# Case study: a nanobody against a nickel-superoxide dismutase maturation protease

The target is the nickel-type superoxide dismutase maturation protease from *Streptomyces*, an enzyme that trims the precursor of nickel superoxide dismutase. The sequence used here may be one domain of it.

Target sequence: MTEHGREPRALLGIAEVSGPSMYPTLRQGDQLLVHYHAPVRVGDIAVLKHPLQQDLLIVKRLVERRDGGWWVLGDNPGAEGDSRVFGAVPGELVLGRVRARYRPRAGDQRSVAGAVAWAFSALRPVLSDRSVSRRLRAR

The binder is a nanobody, a single antibody domain of 114 residues. Both chains are numbered sequentially from their first residue, not by an antibody scheme.

Starting binder sequence: QVQLVESGGGLVQAGGSLRLSCAASGSDFSKYGIGWYRQAPGKQRELVAAISVRGKALYADSVKGRFTLSRDNAKNTVYLQMNSLKPEDTAVYYCNVKDRKSYWGQGTQVTVSS

This is the structural model for those sequences.
């Protein structure tokens, strides 16, 4: 029995983005609302266990079903460390779907316009995007 | 048709070293990531190491520090240097090209005696 294979309830959690692989969609320091055990489909951004490094979690876009698992790619065109290196990820390693991202304010901003701009951009839903998946498959 | 030939396996005592090679015909390795997998009797095939197009290698935690993956694009060959071998490394080792199709060779047996 694995803790991940028999979790019966939907759980929410927070994960922090580290590294540039999902730029521009997600940036270093973004806080992600993760819906664990949620059903996933092509176009979703998901949190996965890295297939080579047992305790490492990664965030990638689900691009297509392949070989009984998921072909996952980073949104950043220059990124490495996705299925082009480690191949399709078994579904058991897909832990949850990213629902939203919170982007902390970058610095102390004294202008009202700067504070207003930040407030409109700080919290955004992360929606499925099949067009991104299609573009990533083409590259 | 892509053909992959793994070689370099054999019998070695614990603590010993082996160097596996993976050579391809019909494909240009420089354009693809390459992975090494292993399958021990009664176990599922597991990814052991992978190297990106740009030459960045990643390793499973169980082999990190002991195995080194490198590529020689001029020879269209990938090498897995395996040091400090343990009996639990005993398996058939396969290389695999990371493109739209999965291509597998017949594998090379590595046996580590205690």

All structures and binding outcomes here come from a structure prediction model; none was measured.

In the starting model, the binder's Leu47 and Ala50 rest on a greasy patch of the target formed by Leu52, Val85 and Phe86. Beside it, the binder's Ser52 and Arg54 meet the target's acidic Glu80, while Asp61 hydrogen-bonds to the backbone of Gln54. The third loop (CDR3) supplies the rest: Lys98 lies along target residues 84 to 87, the backbone of Asp99 hydrogen-bonds to Arg66, and Ser102 hydrogen-bonds to Asp67. Arg100 sits near Arg66, a like charge.

Each round compares a variant with the reference, the best design so far. A mutation is carried forward only if the variant is predicted to bind better.

## Round 1: tyrosine 103 to asparagine

Tyr103 sits at the end of CDR3 and has no steady contact with the target. The mutation replaces an aromatic ring with a small polar amide.

Carrying asparagine 103, the binder is predicted to bind worse than the reference, which stands. The model does not settle on a pose, and the contacts do not explain the loss. Tyr103 may support the loop rather than touch the target.

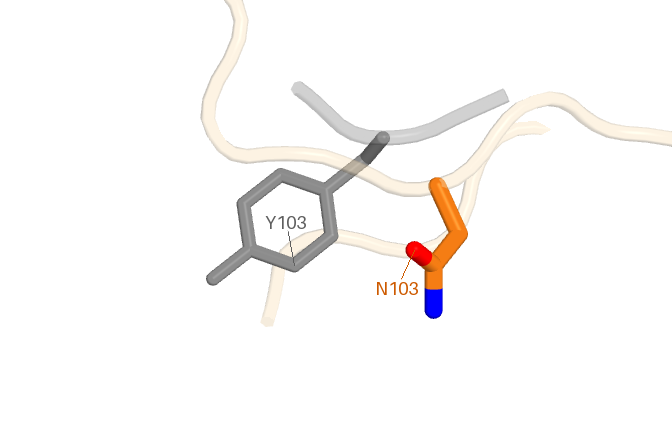
Tyrosine 103 to asparagine, with the old side chain in gray and the new one in orange, laid onto the earlier pose; no target residue (blue) is close enough to be drawn. Throughout, dashed lines are the polar contacts of just the one model drawn; only those that persist from model to model count as bonds in the text.

## Round 2: arginine 54 to methionine

Arg54, in CDR2, forms a salt bridge with the target's Glu80 and hydrogen-bonds to the backbone of Gly78. Methionine is also long, but uncharged.

Arginine 54 to methionine, against this target: predicted unfavorable. The reference is kept. No reliable placement emerges for Met54. The likely reason is the lost positive charge, which leaves Glu80 without its partner.

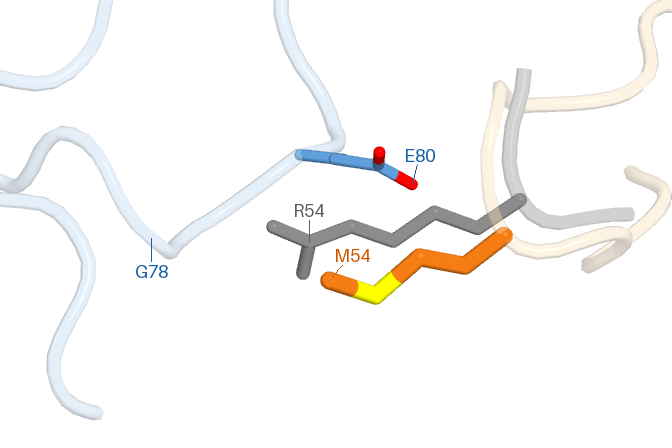
Arginine 54 to methionine, beside the target's Gly78 and Glu80.

## Round 3: aspartate 99 to phenylalanine, with serine 102 to tyrosine

Both positions are in CDR3. The backbone of Asp99 hydrogen-bonds to the target's Arg66, and Ser102 hydrogen-bonds to Asp67. Two large aromatic residues take their places.

Here is how the double variant fares: it is predicted to bind the target worse, and the reference is unchanged. The model offers no trustworthy pose. Two bulky rings probably fit poorly beside this charged pair, but the round cannot say which mutation matters more.

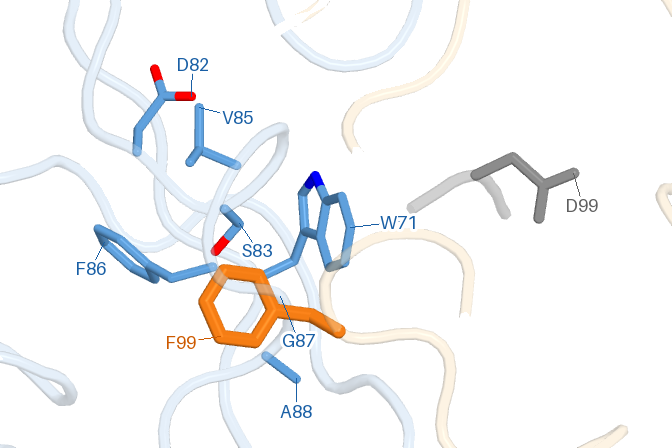
Aspartate 99 to phenylalanine, laid onto the earlier pose, near the target's Trp71, Val85, Phe86 and Ala88.

## Round 4: serine 102 to threonine

Ser102 hydrogen-bonds to the target's Asp67. Threonine keeps the hydroxyl and adds one methyl group.

Carrying threonine 102, the binder is predicted to bind better than the reference, and it becomes the new one. Thr102 now hydrogen-bonds to both Arg66 and Asp67. Nearby, Lys98 gives up Arg84 but gains Trp71 and a hydrogen bond to the backbone of Val85. A plausible reason is that threonine retains the useful hydroxyl at little cost in size.

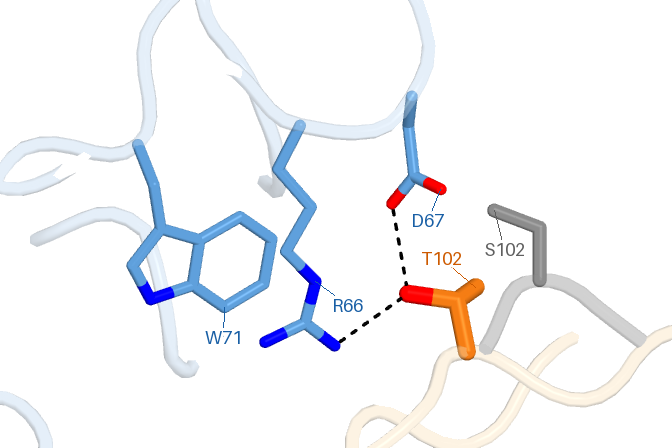
Serine 102 to threonine, near the target's Arg66, Asp67 and Trp71.

## Round 5: arginine 54 to tyrosine

Arg54 still bridges to the target's Glu80 and reaches the backbone of Gly78. Tyrosine offers a ring and a hydroxyl, but no charge.

Arginine 54 to tyrosine, against this target: predicted strongly unfavorable. The threonine 102 design remains the reference. Tyr54 finds no dependable position. As with methionine, the missing positive charge opposite Glu80 is the likeliest cause.

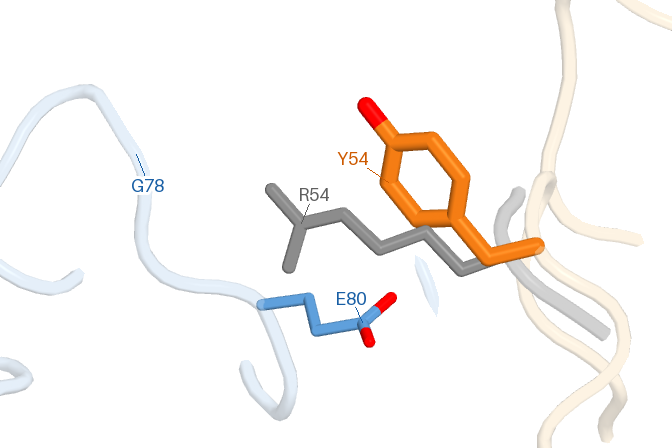
Arginine 54 to tyrosine, laid onto the earlier pose, beside the target's Gly78 and Glu80.

## Round 6: leucine 58 to serine, with arginine 100 to phenylalanine

Leu58, in CDR2, lightly brushes the target's His50, Leu52 and Val85. Arg100, in CDR3, hydrogen-bonds to Arg66 through its backbone. One mutation removes a greasy side chain; the other swaps a charge for a ring.

As for this pair, the variant is predicted to bind the target far worse, so the reference holds. Neither new residue is placed with confidence. Serine gives Leu52 and Val85 less greasy surface to meet, which may contribute, but the two effects cannot be separated.

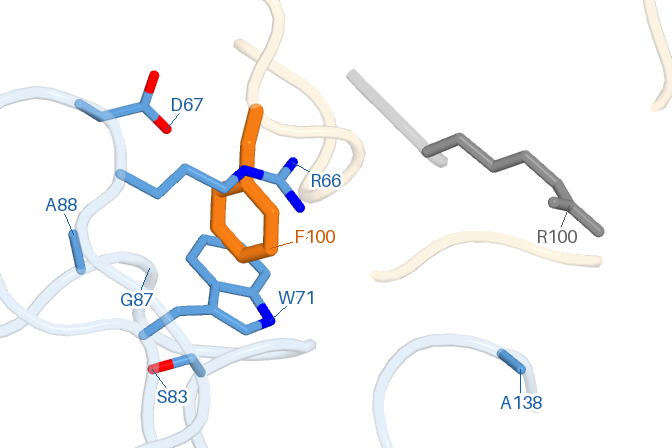
Arginine 100 to phenylalanine, laid onto the earlier pose, near the target's Arg66, Asp67, Trp71 and Ala88.

## Round 7: arginine 54 to tyrosine, with lysine 101 to leucine

Arg54 has the same contacts with Glu80 and Gly78 as before. Lys101, in CDR3, only grazes the target's Arg66; leucine replaces its charge with a greasy side chain.

Carrying both mutations, the binder is predicted to bind worse than the reference, which is retained. The pose shifts. Leu101 nestles against the target's Gly68, Ala88 and Pro90, and its backbone pairs with that of Asp67. Tyr54 has no lasting contact, and Ser52 loses its bond to Glu80. The new greasy contact apparently does not make up for what is lost around Glu80.

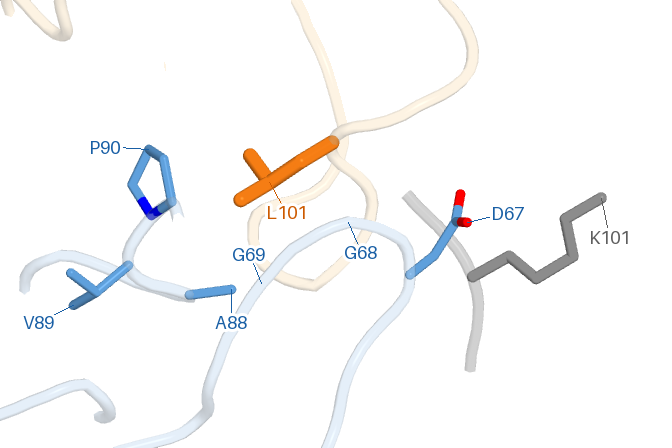
Lysine 101 to leucine, with the old binder laid onto the new pose, near the target's Asp67, Gly68, Ala88 and Pro90.

## Round 8: serine 52 to arginine

Ser52, in CDR2, hydrogen-bonds to the target's Glu80 and rests on Val85. Arginine brings a positive charge, but also much more bulk.

Serine 52 to arginine, against this target: predicted strongly unfavorable. The reference does not change. Arg52 has no clear resting place. Opposite charge alone evidently does not suffice; the long side chain is probably too large for this spot.

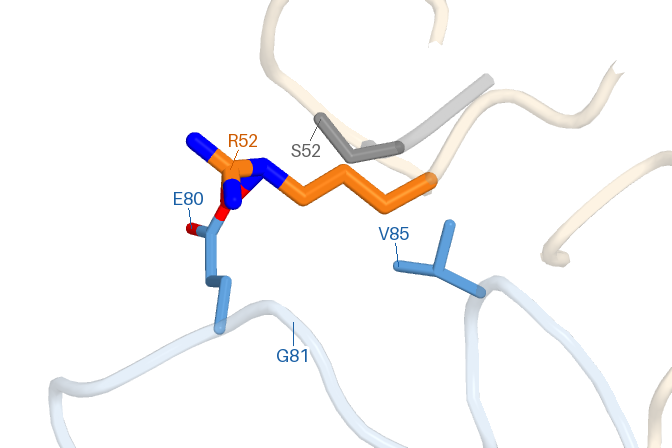
Serine 52 to arginine, near the target's Glu80, Gly81 and Val85.

## Round 9: isoleucine 51 to serine

Ile51, in CDR2, makes only marginal contact with the target's Val85. Serine is smaller and polar.

The serine 51 variant, in short, is predicted to bind the target worse, and the reference stays in place. Ser51 has the same faint contact with Val85, so the contacts do not explain the loss. Ile51 may matter more for holding its own loop in shape.

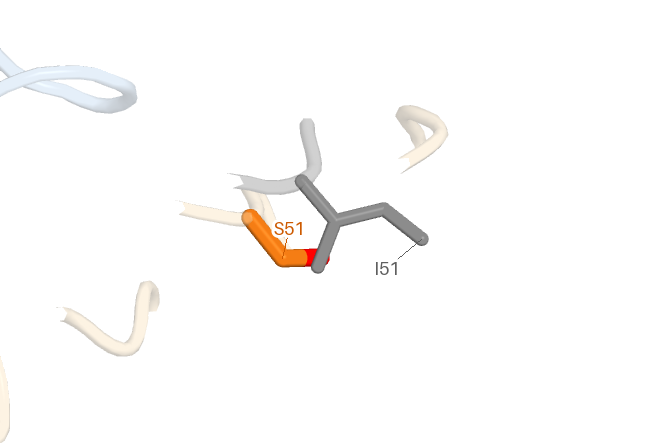
Isoleucine 51 to serine; no target residue is close enough to be drawn.

## Round 10: lysine 101 to leucine, with tyrosine 103 to asparagine

Lys101 still only grazes the target's Arg66, and Tyr103 has no steady partner there. Both mutations have appeared before, but not together.

Carrying the pair, the binder is predicted to bind better than the reference and replaces it. The pose shifts again. Leu101 settles on the target's Gly68, Ala88, Val89 and Pro90, with a backbone bond to Asp67, while Asn103 touches nothing steadily. Asp99 gains a salt bridge with Arg66, and Leu58 reaches Val85, though Ser52 loses Glu80. Leucine's greasy fit is a likely contributor, but no variant isolates it.

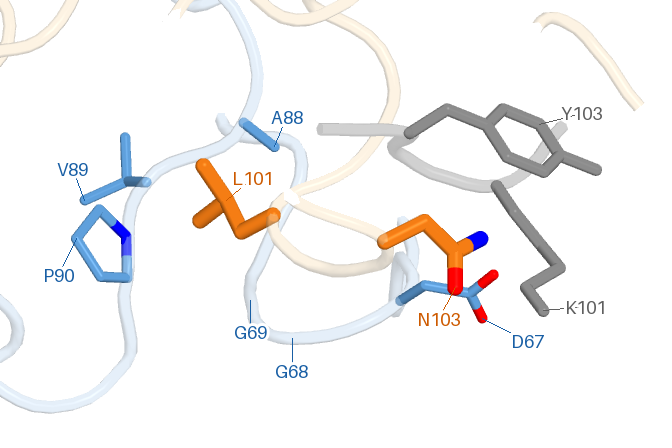
Lysine 101 to leucine and tyrosine 103 to asparagine, with the old binder laid onto the new pose, near the target's Asp67, Gly68, Ala88, Val89 and Pro90.

## Round 11: leucine 101 to arginine

Leu101 lies against the target's Gly68, Ala88, Val89 and Pro90. Arginine puts a long, charged side chain there.

Leucine 101 to arginine, against this target: predicted strongly unfavorable. The reference survives. The model cannot place Arg101 convincingly. A charge is probably a poor match for this mostly nonpolar surface.

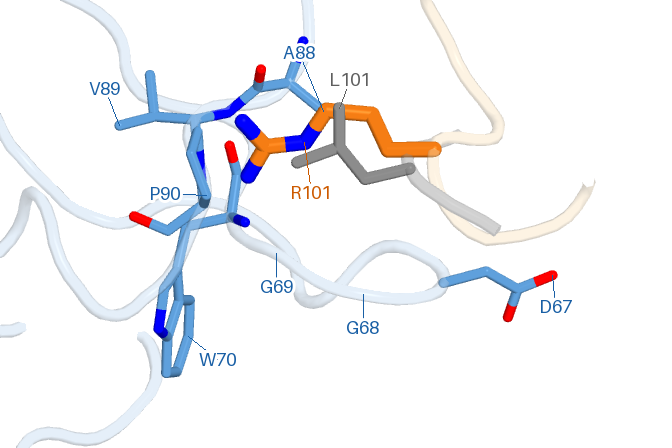
Leucine 101 to arginine, laid onto the earlier pose, near the target's Asp67, Ala88, Val89 and Pro90.

## Round 12: tyrosine 59 to phenylalanine

Tyr59, in CDR2, has a slight contact with the target's Leu52. Phenylalanine keeps the ring and drops the hydroxyl.

What the phenylalanine 59 variant does is simple: it is predicted to bind the target about the same, and the reference is left as it was. Phe59 has the same slight contact with Leu52, which suggests that the hydroxyl contributes little.

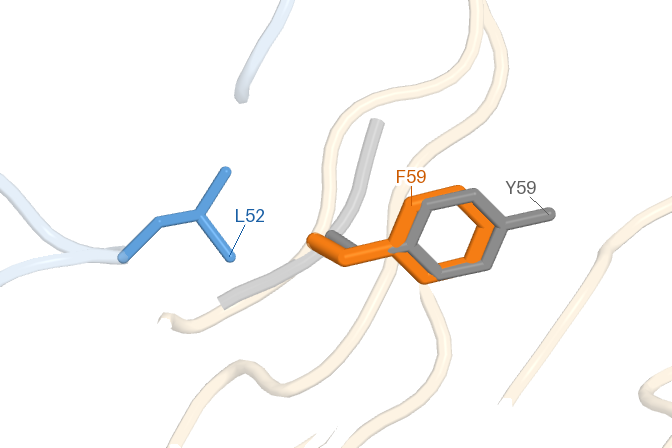
Tyrosine 59 to phenylalanine, near the target's Leu52.

## Round 13: arginine 100 to glutamate

Arg100 now has only a passing contact with the target's Asp67. Glutamate reverses its charge.

Carrying glutamate 100, the binder is predicted to bind far worse than the reference, which remains. Glu100 has no steady contact with the target. Repulsion between two negative charges, Glu100 and Asp67, is the likely reason.

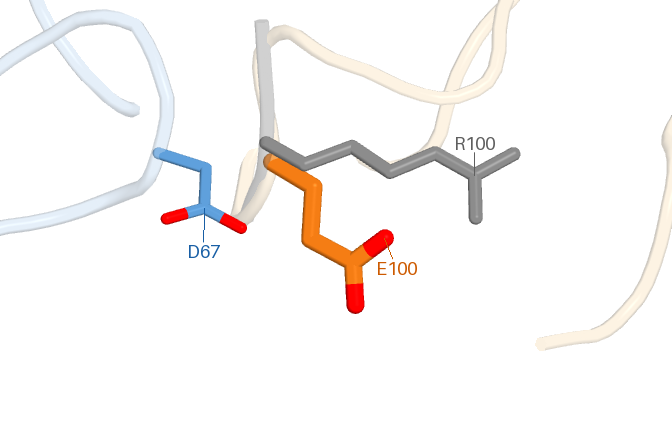
Arginine 100 to glutamate, near the target's Asp67.

## Round 14: leucine 101 to phenylalanine

Leu101 still rests on the target's Gly68, Ala88, Val89 and Pro90. Phenylalanine is also greasy, but larger.

Leucine 101 to phenylalanine, against this target: predicted unfavorable. Leucine stays in the reference. Phe101 keeps every contact and adds Gly69, but elsewhere Leu47 loses Phe86 and Lys98 loses its bond to the backbone of Val85. The larger ring may disturb its neighbors.

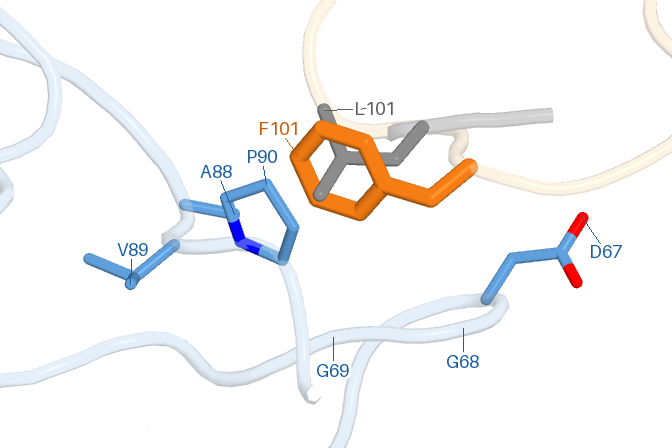
Leucine 101 to phenylalanine, near the target's Asp67, Gly68, Gly69, Ala88, Val89 and Pro90.

## Round 15: aspartate 99 to tyrosine

In the current pose, Asp99 forms a salt bridge with the target's Arg66. Tyrosine is larger and uncharged.

The outlook for the tyrosine 99 variant is that it binds the target far worse, by prediction, and the reference persists. Tyr99 is not placed reliably. Losing the negative charge opposite Arg66 is the likely cause.

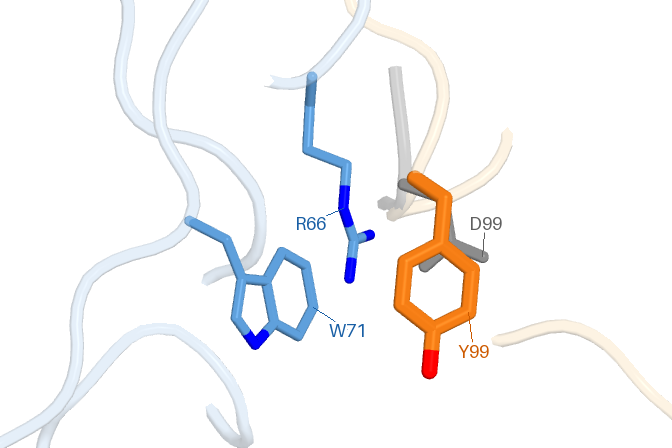
Aspartate 99 to tyrosine, laid onto the earlier pose, near the target's Arg66 and Trp71.

## Round 16: lysine 98 to glycine

Lys98, at the start of CDR3, hydrogen-bonds to the backbone of the target's Arg84 and Val85, lies against Gly87, and pairs backbone to backbone with Ala88. Glycine has no side chain.

Carrying glycine 98, the binder is predicted to bind better than the reference and becomes the new one. The backbone bond to Ala88 survives, the side-chain contacts go, and Ser52 now rests on Val85. The contacts alone do not account for the gain; removing a bulky side chain may let the surfaces settle together more easily.

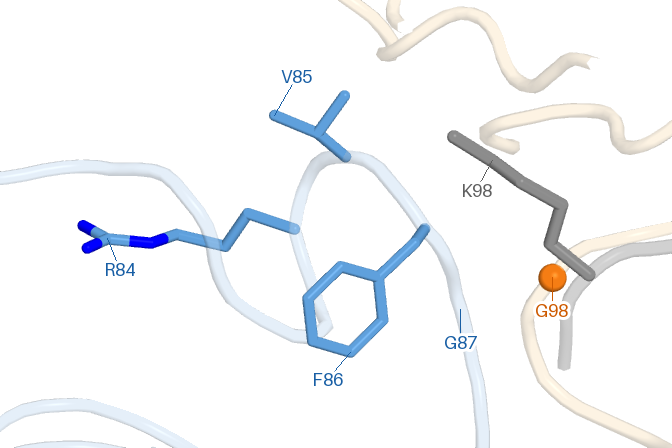
Lysine 98 to glycine, near the target's Arg84, Val85, Phe86 and Gly87.

## Round 17: arginine 100 to threonine, with leucine 101 to phenylalanine

Arg100 lightly meets the target's Asp67, and Leu101 holds its greasy site by Ala88, Val89 and Pro90. Threonine removes a charge; phenylalanine adds bulk.

Arginine 100 to threonine with leucine 101 to phenylalanine, against this target: predicted strongly unfavorable. The glycine 98 design remains the reference. Neither residue is placed with confidence. Phenylalanine 101 was already unfavorable alone, and losing the positive charge near Asp67 may add to the harm, though threonine was never tried by itself.

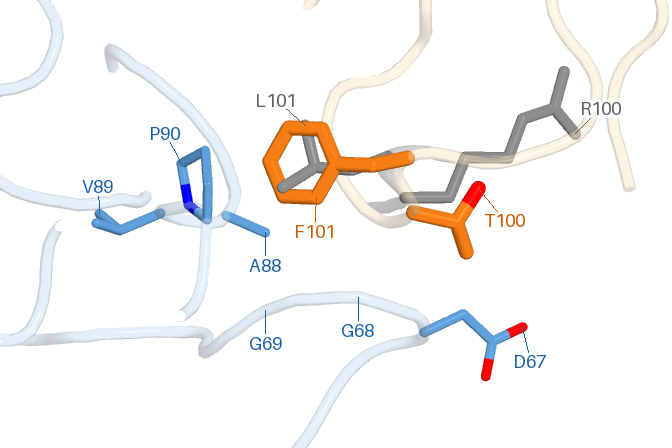
Arginine 100 to threonine and leucine 101 to phenylalanine, near the target's Asp67, Gly68, Ala88, Val89 and Pro90.

## The final design

The best design overall is the one from round 16, with glycine 98, leucine 101, threonine 102 and asparagine 103. It is predicted to bind far better than the starting binder, and its modelled interface is moderately confident.

Final binder sequence: QVQLVESGGGLVQAGGSLRLSCAASGSDFSKYGIGWYRQAPGKQRELVAAISVRGKALYADSVKGRFTLSRDNAKNTVYLQMNSLKPEDTAVYYCNVGDRLTNWGQGTQVTVSS

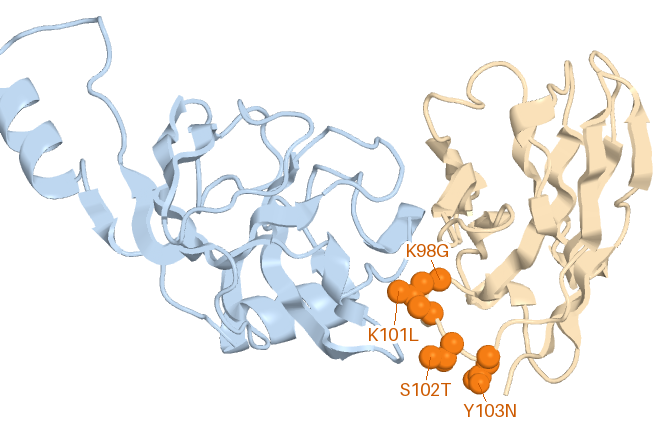
The whole final complex, with the target in pale blue, the binder in pale orange, and the side chains that differ from the start as orange spheres.

## What this target wants from a binder

The predictions favor a greasy center. In the final model, the binder's Leu47, Ala50, Leu58 and Ala60 cover the target's Leu52, Val85 and Phe86, and Leu101 covers Gly68, Ala88, Val89 and Pro90. Position 101 appears to want a medium-sized greasy side chain: arginine fares far worse there, and phenylalanine worse.

Around that center, charges need opposites. An acid at 99 suits the target's Arg66. A positive charge at 100 seems safer near Asp67, since glutamate fares far worse. Glu80 also favors a positive partner: Arg54 fills that role at first, and Lys56 does in the final model. Replacements at 54 were tried only before the final pose emerged, so its present importance is less certain.

Size matters at the edges. Position 52 favors a small residue over arginine, 98 favors glycine over lysine, and 102 favors threonine over serine. Isoleucine 51 is best kept, despite its faint contact. Asparagine 103 is unresolved: unfavorable alone in the starting design, yet part of a favorable pair later. What to avoid, then, is bulk at 52, uncharged rings at 99, and a charge on the greasy surface beneath 101.